# Designing a minibinder for ribosomal protein uS5

The target is uS5, a protein of the small subunit of the bacterial ribosome. Its site includes a strand running from Glu8 to Leu14, a neighboring helix bearing Thr52, Ala53, Val56 and Arg57, and a patch around Ser105 and Ser109.

Target sequence: MTIKDDFEHFVVDLARVAKVTEGGKTLRIRAAVVIGDRQGNVGFGIGKGYDTAEAVRKAINEAKKNLIKVPIVNGTVPFEIKAKFKSAAVLIKPARPGKGLIAGSVIRSILYLAGYTDVSAKIIGVTKNSLVNALAGIRALEKLAKTYENKLKLKEQLAVKKKNDSNTSN

Starting binder, 78 residues: MREYTRKEMAERFLERYEKESEYLLEKGRIEDLKLLVKTAKGFPTNAKLTPEEAEELEKIEEEIKRRYKEDMEKLKKQ

Computed backbone of the complex, before any changes:
Amino acid sequence: MTIKDDFEHFVVDLARVAKVTEGGKTLRIRAAVVIGDRQGNVGFGIGKGYDTAEAVRKAINEAKKNLIKVPIVNGTVPFEIKAKFKSAAVLIKPARPGKGLIAGSVIRSILYLAGYTDVSAKIIGVTKNSLVNALAGIRALEKLAKTYENKLKLKEQLAVKKKNDSNTSN
Amino acid sequence: MREYTRKEMAERFLERYEKESEYLLEKGRIEDLKLLVKTAKGFPTNAKLTPEEAEELEKIEEEIKRRYKEDMEKLKKQ
């Protein structure tokens, strides 16, 4: 029901970055995280800070601003979806109950955070960059959610039309 | 952009944890200290690990938990 404070997060990238200021060069931490509540809400965010906690906190807050709600049907996705981001490409497919999350790398983490229990996914792009692959995975879930919403609207429109047609007298 | 292994990310985190936890305690940033512990738990879930890498990561996680427990006890004692 509520999604307030039950988000888990996985760090998909943690790097030191230089920031040039008037006083010289300082080192900061950049964290890229995915978050999820295991109830269909997932998000991605990047944050920078002078320590790890600050960077991660900022990344989580950013991810909360861009949550997506994904369909979970019997622990899996309702249909196959593919998406690209830069040189990354991800294919996500339904799996039978009990198969678990058959996915590589950061994609498995994203599916877990979303709350899926049985999904098959592949990284089919040429890059091994975890950050880029994570963004491709998020984009795939965004596409999945949008497509699912459109299919429900179409199904509802057709159901109303059938009812009206059957109620129409000569 | 350079990819980091889970082991490398965990090692970098542990190297900084003691210094960062001391700083967070000094500044009264208790929620950020809790966040560091949750972040450490997030590292073991990625990528294939060799048995050696898995054992090393488990040791790092246990050490972070131990240090967190010590930090929380310090807060109780003032």

None of these binders has been made or tested, so every structure and outcome is a prediction. Each mutant is built from, and compared with, the best design so far.

## 1. E3W, R29N

Binder loop residue Glu3 grazes target Lys128 and Ser130, while binder Arg29 forms a salt bridge with target Asp51. Do these swaps leave affinity intact?

Prediction: No, affinity drops, and the model finds no reliable pose. Neutral asparagine cannot form the salt bridge, though the bulky tryptophan may also matter.

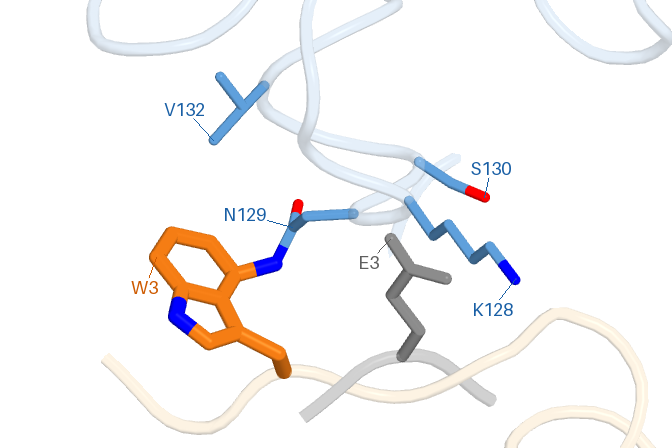
E3W near target Lys128 and Ser130, with the old side chain gray, the new one orange and target residues blue. Dashes in these pictures mark polar contacts in a single prediction; only those that persist from model to model count as bonds in the text.

## 2. L35M, T39Y, T45Q

In binder helix 2, Leu35 rests on target Val56 and Arg57, Thr39 hydrogen-bonds to target His9, and Thr45 brushes target Phe10 and Arg108. What is the expected outcome?

Prediction: Binding is likely impaired, with the pose uncertain. Tyrosine may be too large for the space beside target His9.

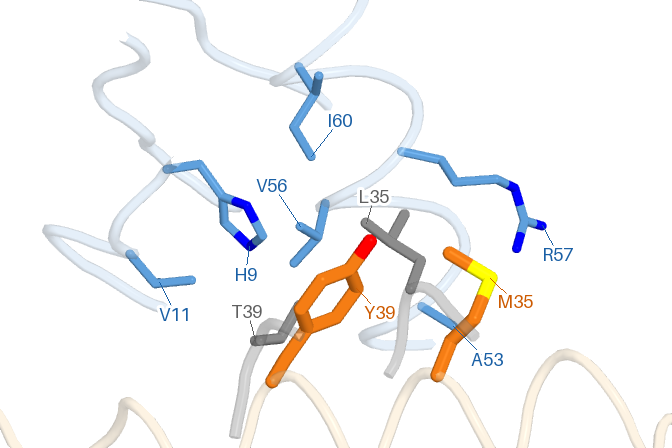
T39Y and L35M near target His9, Val56 and Arg57.

## 3. K19R, T50N

Neither Lys19, in binder helix 1, nor loop residue Thr50 holds a steady target contact. Do the swaps leave binding unchanged?

Prediction: No, binding goes up greatly, and both swaps are kept. Binder Arg19 sits near the like-charged target Arg16, and binder Asn50 has no steady partner, so the contacts do not explain the gain.

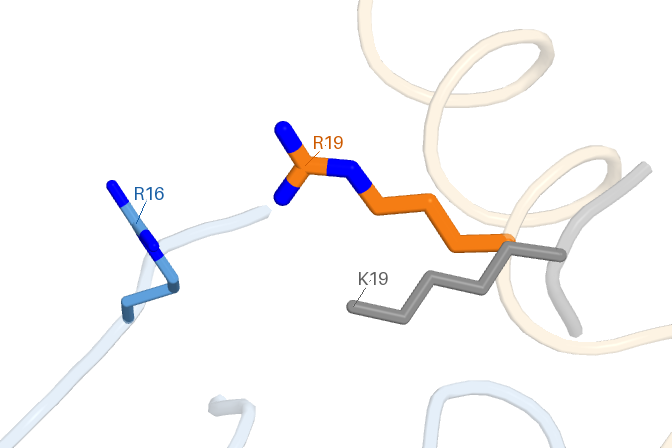
K19R beside target Arg16, with the old binder overlaid on the new pose.

## 4. R2K, E3K, R12E, D32N

Binder Arg2 and Glu3 graze target Lys128. Binder Arg12 hydrogen-bonds to the target Leu14 backbone, and binder Asp32 pairs with target Arg57. Does this mutant show enhanced affinity?

Prediction: No, it is greatly diminished, with no dependable pose. Glutamate cannot donate arginine's hydrogen bond and asparagine lacks aspartate's charge, so either loss could contribute.

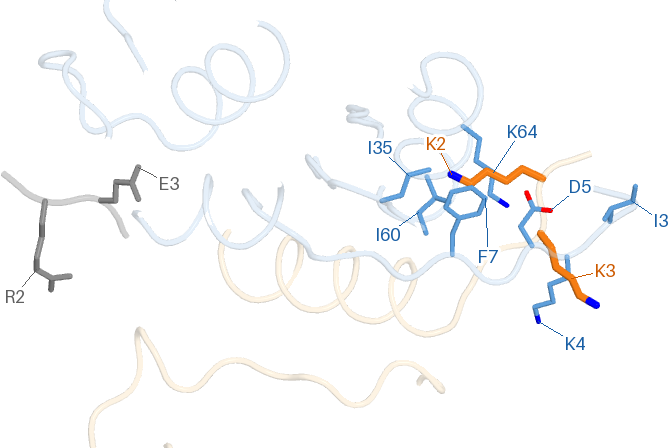
E3K and R2K overlaid on the earlier pose, with target Lys4, Asp5 and Phe7.

## 5. R6F, L36Y, A47L

Binder Arg6 lies against target Ser105, binder Leu36 covers target Thr52 and Ala53, and binder Ala47 skims target Arg108. Does this mutant bind more tightly or more loosely?

Prediction: Far more loosely, and its placement is uncertain. An aromatic ring may fit poorly where leucine meets the target helix.

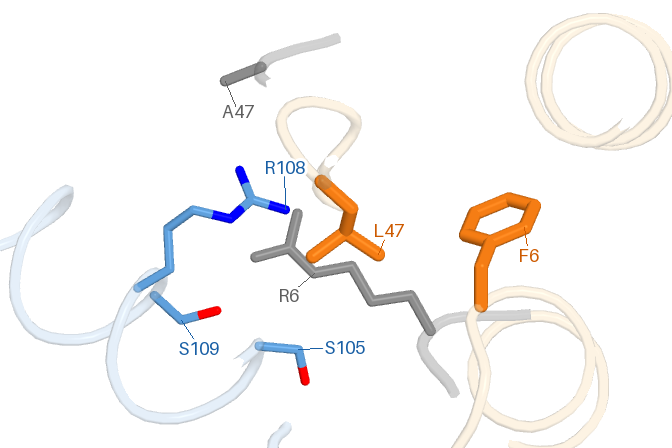
R6F and A47L overlaid on the earlier pose, near target Ser105 and Arg108.

## 6. M1A, E3P, D32S

Binder Met1 has no steady partner, Glu3 lightly touches the target's Ser105 patch, and Asp32 bridges to target Arg57. Does affinity stay intact?

Prediction: No, it drops sharply, and no clear pose emerges. Serine, like asparagine, gives up the negative charge, a plausible cause.

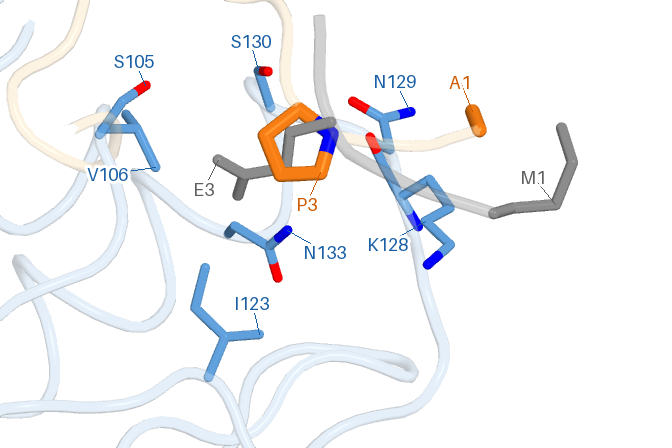
E3P and M1A overlaid on the earlier pose, near target Ser105 and Lys128.

## 7. M1F, R6N, L36Q, F43K

Binder Met1 is free, Arg6 meets target Ser105, Leu36 covers target Thr52 and Ala53, and Phe43 grazes target Val11. What should we expect?

Prediction: Binding is likely much impaired, without a trustworthy pose. Two hydrophobic residues on binder helix 2 become polar, which may weaken packing.

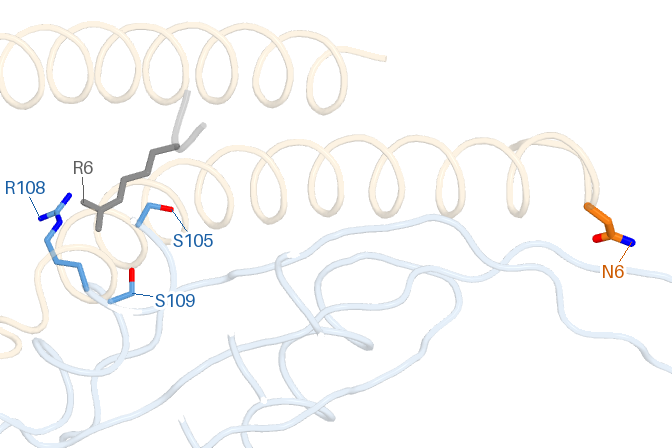
R6N overlaid on the earlier pose, near target Ser105 and Ser109.

## 8. R29M, E31Q, D32P, G42A

Binder Arg29 and Asp32 pair with target Asp51 and Arg57, respectively. Binder Glu31 has no steady partner, and Gly42 brushes target Phe10. Is binding unchanged?

Prediction: No, it falls steeply, and the pose is unresolved. Neither salt bridge can form, and proline may distort binder helix 2.

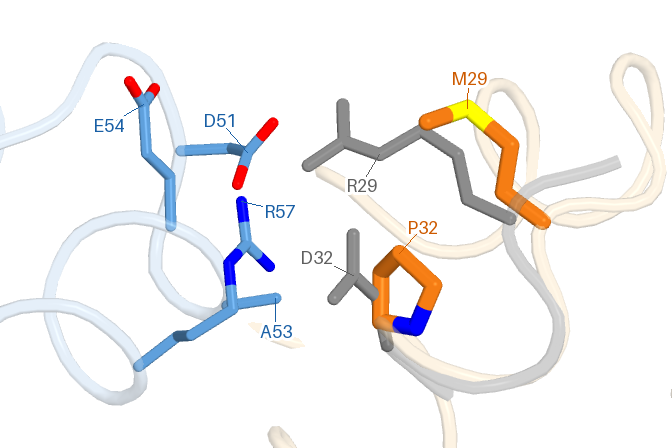
R29M and D32P overlaid on the earlier pose, near target Asp51 and Arg57.

## 9. T39V, A40S

Binder Thr39 hydrogen-bonds to and leans on target His9, while its neighbor Ala40 has no steady contact. Is affinity enhanced?

Prediction: No, it is much diminished, with no reliable pose. Valine lacks threonine's hydroxyl and serine favors helices less than alanine does, but this mutant cannot separate their effects.

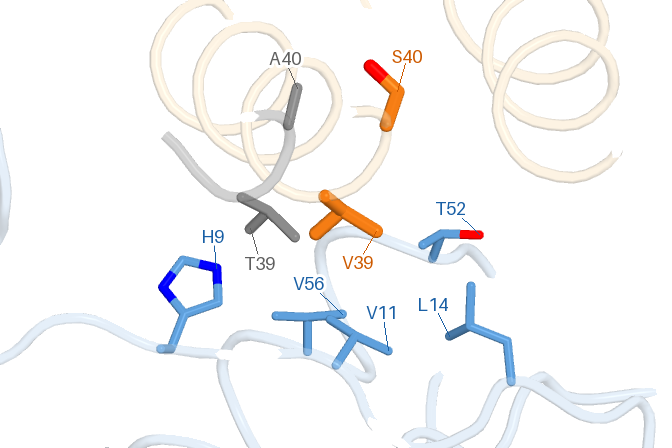
T39V and A40S near target His9, Val11 and Val56.

## 10. M1E, L36V

Binder Met1 has no lasting contact, whereas Leu36 rests on target Thr52 and Ala53. Is binding tighter or looser?

Prediction: Much looser, with the placement in doubt. L36V is the likelier cause, since valine is shorter and less suited to a helix.

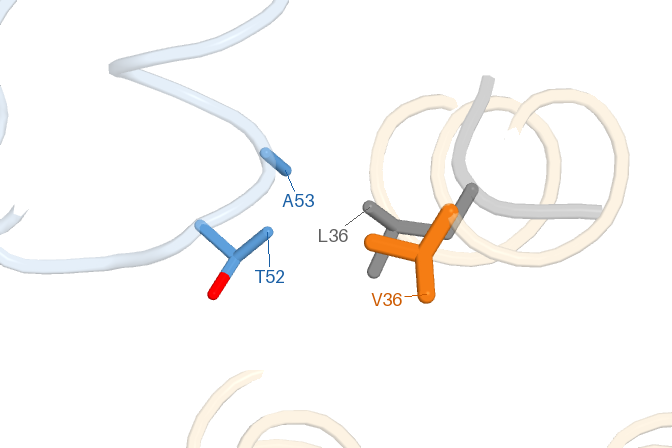
L36V beside target Thr52 and Ala53.

## 11. E20Q, L36K

Binder Glu20 hydrogen-bonds to the side chain and backbone of target Thr52, close to the like-charged Asp51. Binder Leu36 also touches that threonine. Is affinity preserved?

Prediction: No, it drops heavily, and no convincing pose appears. Any relief of repulsion may be outweighed by putting lysine's charge at a packing position.

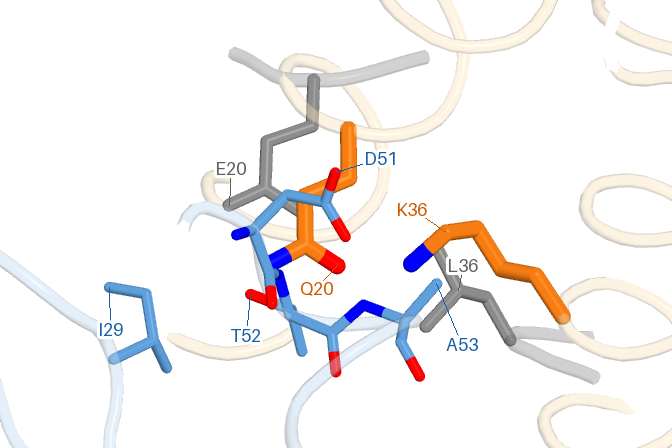
E20Q and L36K overlaid on the earlier pose, near target Asp51 and Thr52.

## 12. R2E, Y4R, L35V, F43Y

Binder Arg2, Tyr4 and Phe43 graze target Lys128, Ser130 and Val11, respectively. Binder Leu35 sits against target Val56 and Arg57. What outcome is expected?

Prediction: Binding is likely severely impaired, and the pose is uncertain. Valine may not reproduce leucine's fit, though the other swaps could share the blame.

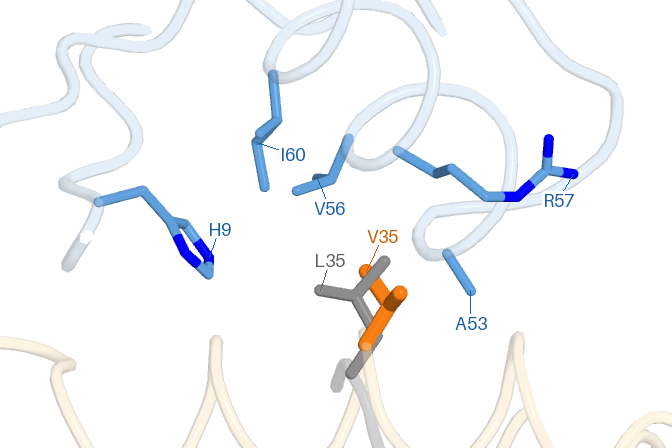
L35V near target Val56 and Arg57.

## 13. R16F, R19Y, T39H, K48F

Binder Arg16 touches target Ile29 and, like binder Arg19, lies near target Arg16. Binder Thr39 bonds to target His9, and Lys48 has no steady partner. Does binding stay the same?

Prediction: No, it goes far down, and the binder adopts a different pose. Binder Phe16 meets target Thr52 and Val56, and His39 bonds to the target Val12 backbone. Binder Tyr19 and Phe48 find no steady partner. The new rings may be incompatible with the earlier arrangement.

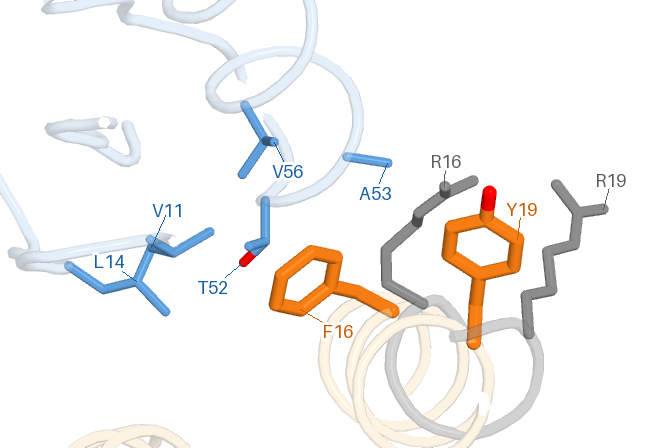
R16F and R19Y with target Thr52 and Val56, the old binder overlaid on the new pose.

## 14. R12Q, L35R, K38A, A47Q

Binder Arg12 and Lys38 hydrogen-bond to the target backbone at Leu14 and Phe7, respectively. Binder Leu35 lies on target Val56 and Arg57, and Ala47 skims target Arg108. Does affinity improve?

Prediction: No, it is greatly diminished, with no settled pose. Arginine at binder position 35 would face target Arg57, so repulsion is one candidate.

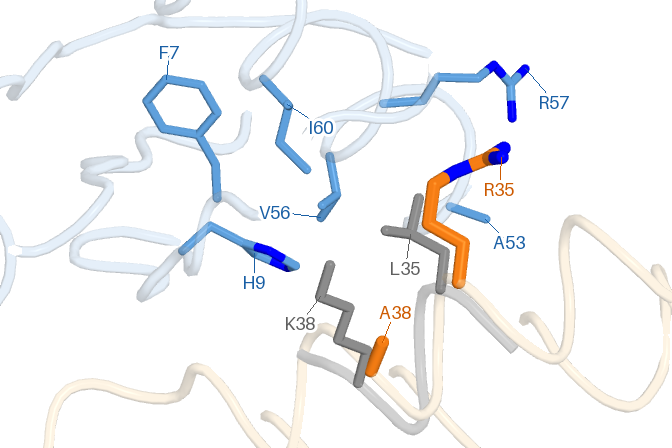
L35R and K38A overlaid on the earlier pose, near target Phe7, His9 and Arg57.

## 15. R6V, R29E

Binder Arg6 rests on target Ser105. Binder Arg29 pairs with target Asp51 but also lies near target Arg57. Does the mutant bind more tightly or more loosely?

Prediction: Far more loosely, with no dependable placement. Reversing the charge probably turns attraction to target Asp51 into repulsion, and valine lacks the reach of binder Arg6.

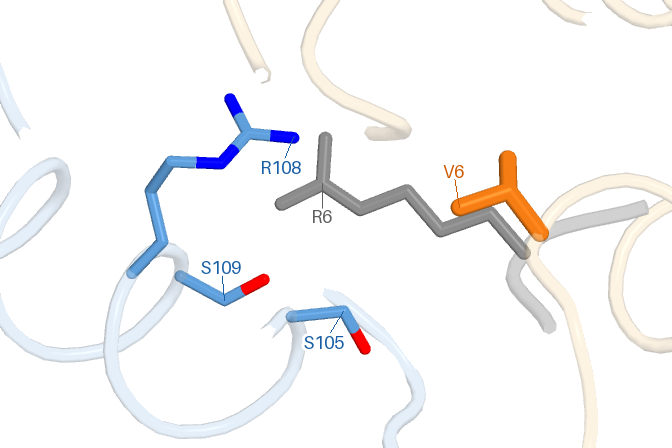
R6V overlaid on the earlier pose, near target Ser105 and Arg108.

## 16. M9I, R16Q, R66K

Binder Met9 lies on target Asp13 and Leu14. Binder Arg16 touches target Ile29 near target Arg16, and Arg66, in binder helix 3, has no steady contact. Is affinity left intact?

Prediction: Affinity actually increases, and all three swaps are kept. Binder Ile9 settles on target Val12, Gln16 keeps the target Ile29 contact without the like-charge encounter, and Lys66 remains free. Better strand packing or less repulsion could explain the gain.

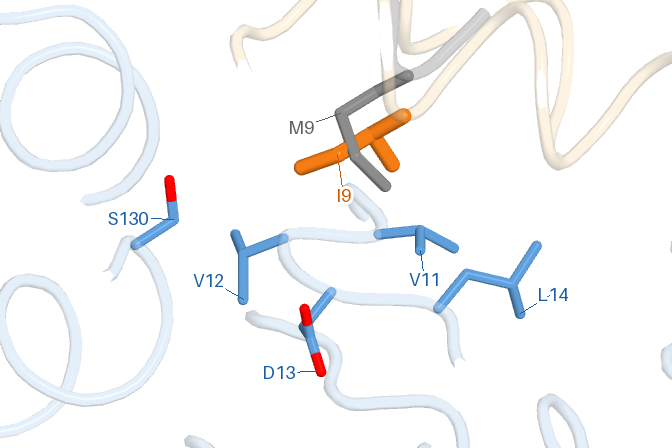
M9I beside target Val12, Asp13 and Leu14.

## 17. R6L, Y23F, L36A

Binder Arg6 now hydrogen-bonds to the target Ser105 backbone. Binder Tyr23 brushes target Asp51, and Leu36 covers target Thr52 and Ala53. What is the expected result?

Prediction: Binding is likely much impaired, with no clear pose. Leucine cannot make arginine's hydrogen bond, and alanine probably leaves a gap against the target helix.

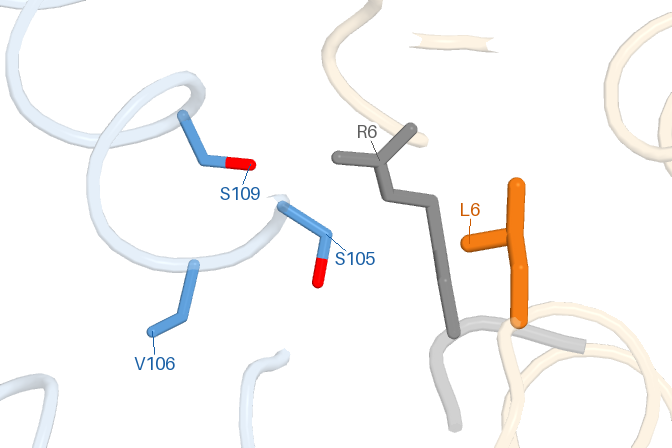
R6L overlaid on the earlier pose, near target Ser105 and Val106.

## 18. T39V, P44K, K48M, D71Q

Binder Thr39 bonds to and leans on target His9, while binder Pro44, Lys48 and Asp71 have no steady contacts. Is binding unchanged?

Prediction: No, binding goes up, and all four swaps are kept. Binder Val39 gives up the hydrogen bond but nestles against target His9 and Val56; the other three new residues find no steady partner. Elsewhere, binder Ile9 and Phe13 reach target Val11, and Asn50 bonds to target Arg108. Binder Lys38 loses its bond to target Phe7, and Leu49 its packing against target Arg108.

Added hydrophobic contact may help, as may removing a proline from helix 2. T39V also appears in mutant 9, so its effect seems to depend on the accompanying changes.

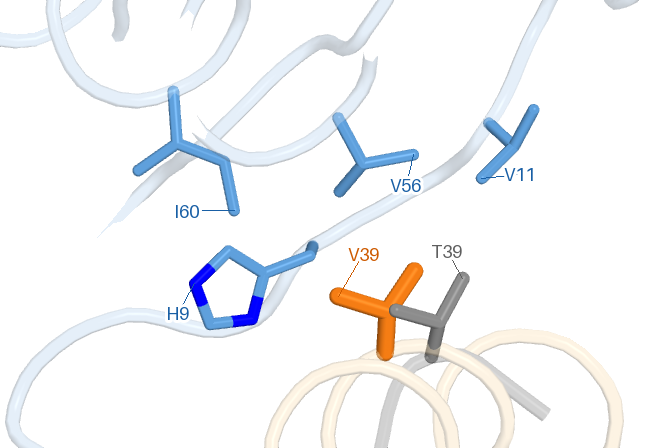
T39V near target His9 and Val56.

## What the target wants

Mutant 18 is the best design overall, predicted to bind far better than the start through a confidently modelled interface. It carries the swaps of mutants 3, 16 and 18.

Final sequence: MREYTRKEIAERFLEQYERESEYLLEKGRIEDLKLLVKVAKGFKTNAMLNPEEAEELEKIEEEIKKRYKEQMEKLKKQ

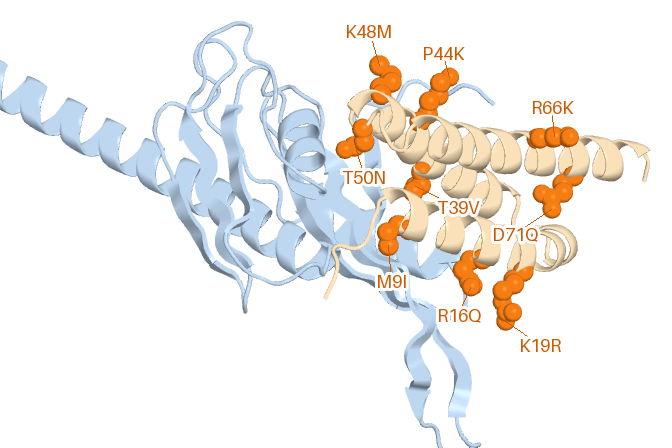
The final complex, with the target pale blue, the binder pale orange and side chains that differ from the start as orange spheres.

No swap is tested alone, so the roles of individual positions are inferred. The predictions favor a hydrophobic center: binder Ile9 and Phe13 on the target strand around Val11, Leu35 and Leu36 on the target helix, and compact Val39 between target His9 and Val56.

Around it they favor matched charges, with binder Arg29 facing target Asp51 and binder Asp32 facing target Arg57. They also favor long arginines at binder positions 6 and 12, reaching target Ser105 and Leu14, and hydrogen-bonding side chains such as binder Glu20, Asn46 and Asn50, which meet target Thr52, Ser109 and Arg108, respectively. Neutral glutamine appears to suit binder position 16.

The predictions disfavor replacing binder Leu35, Leu36 or Arg6, breaking either of those salt bridges, and putting an aromatic ring at position 39, since every mutant with such a change is computed to bind more weakly.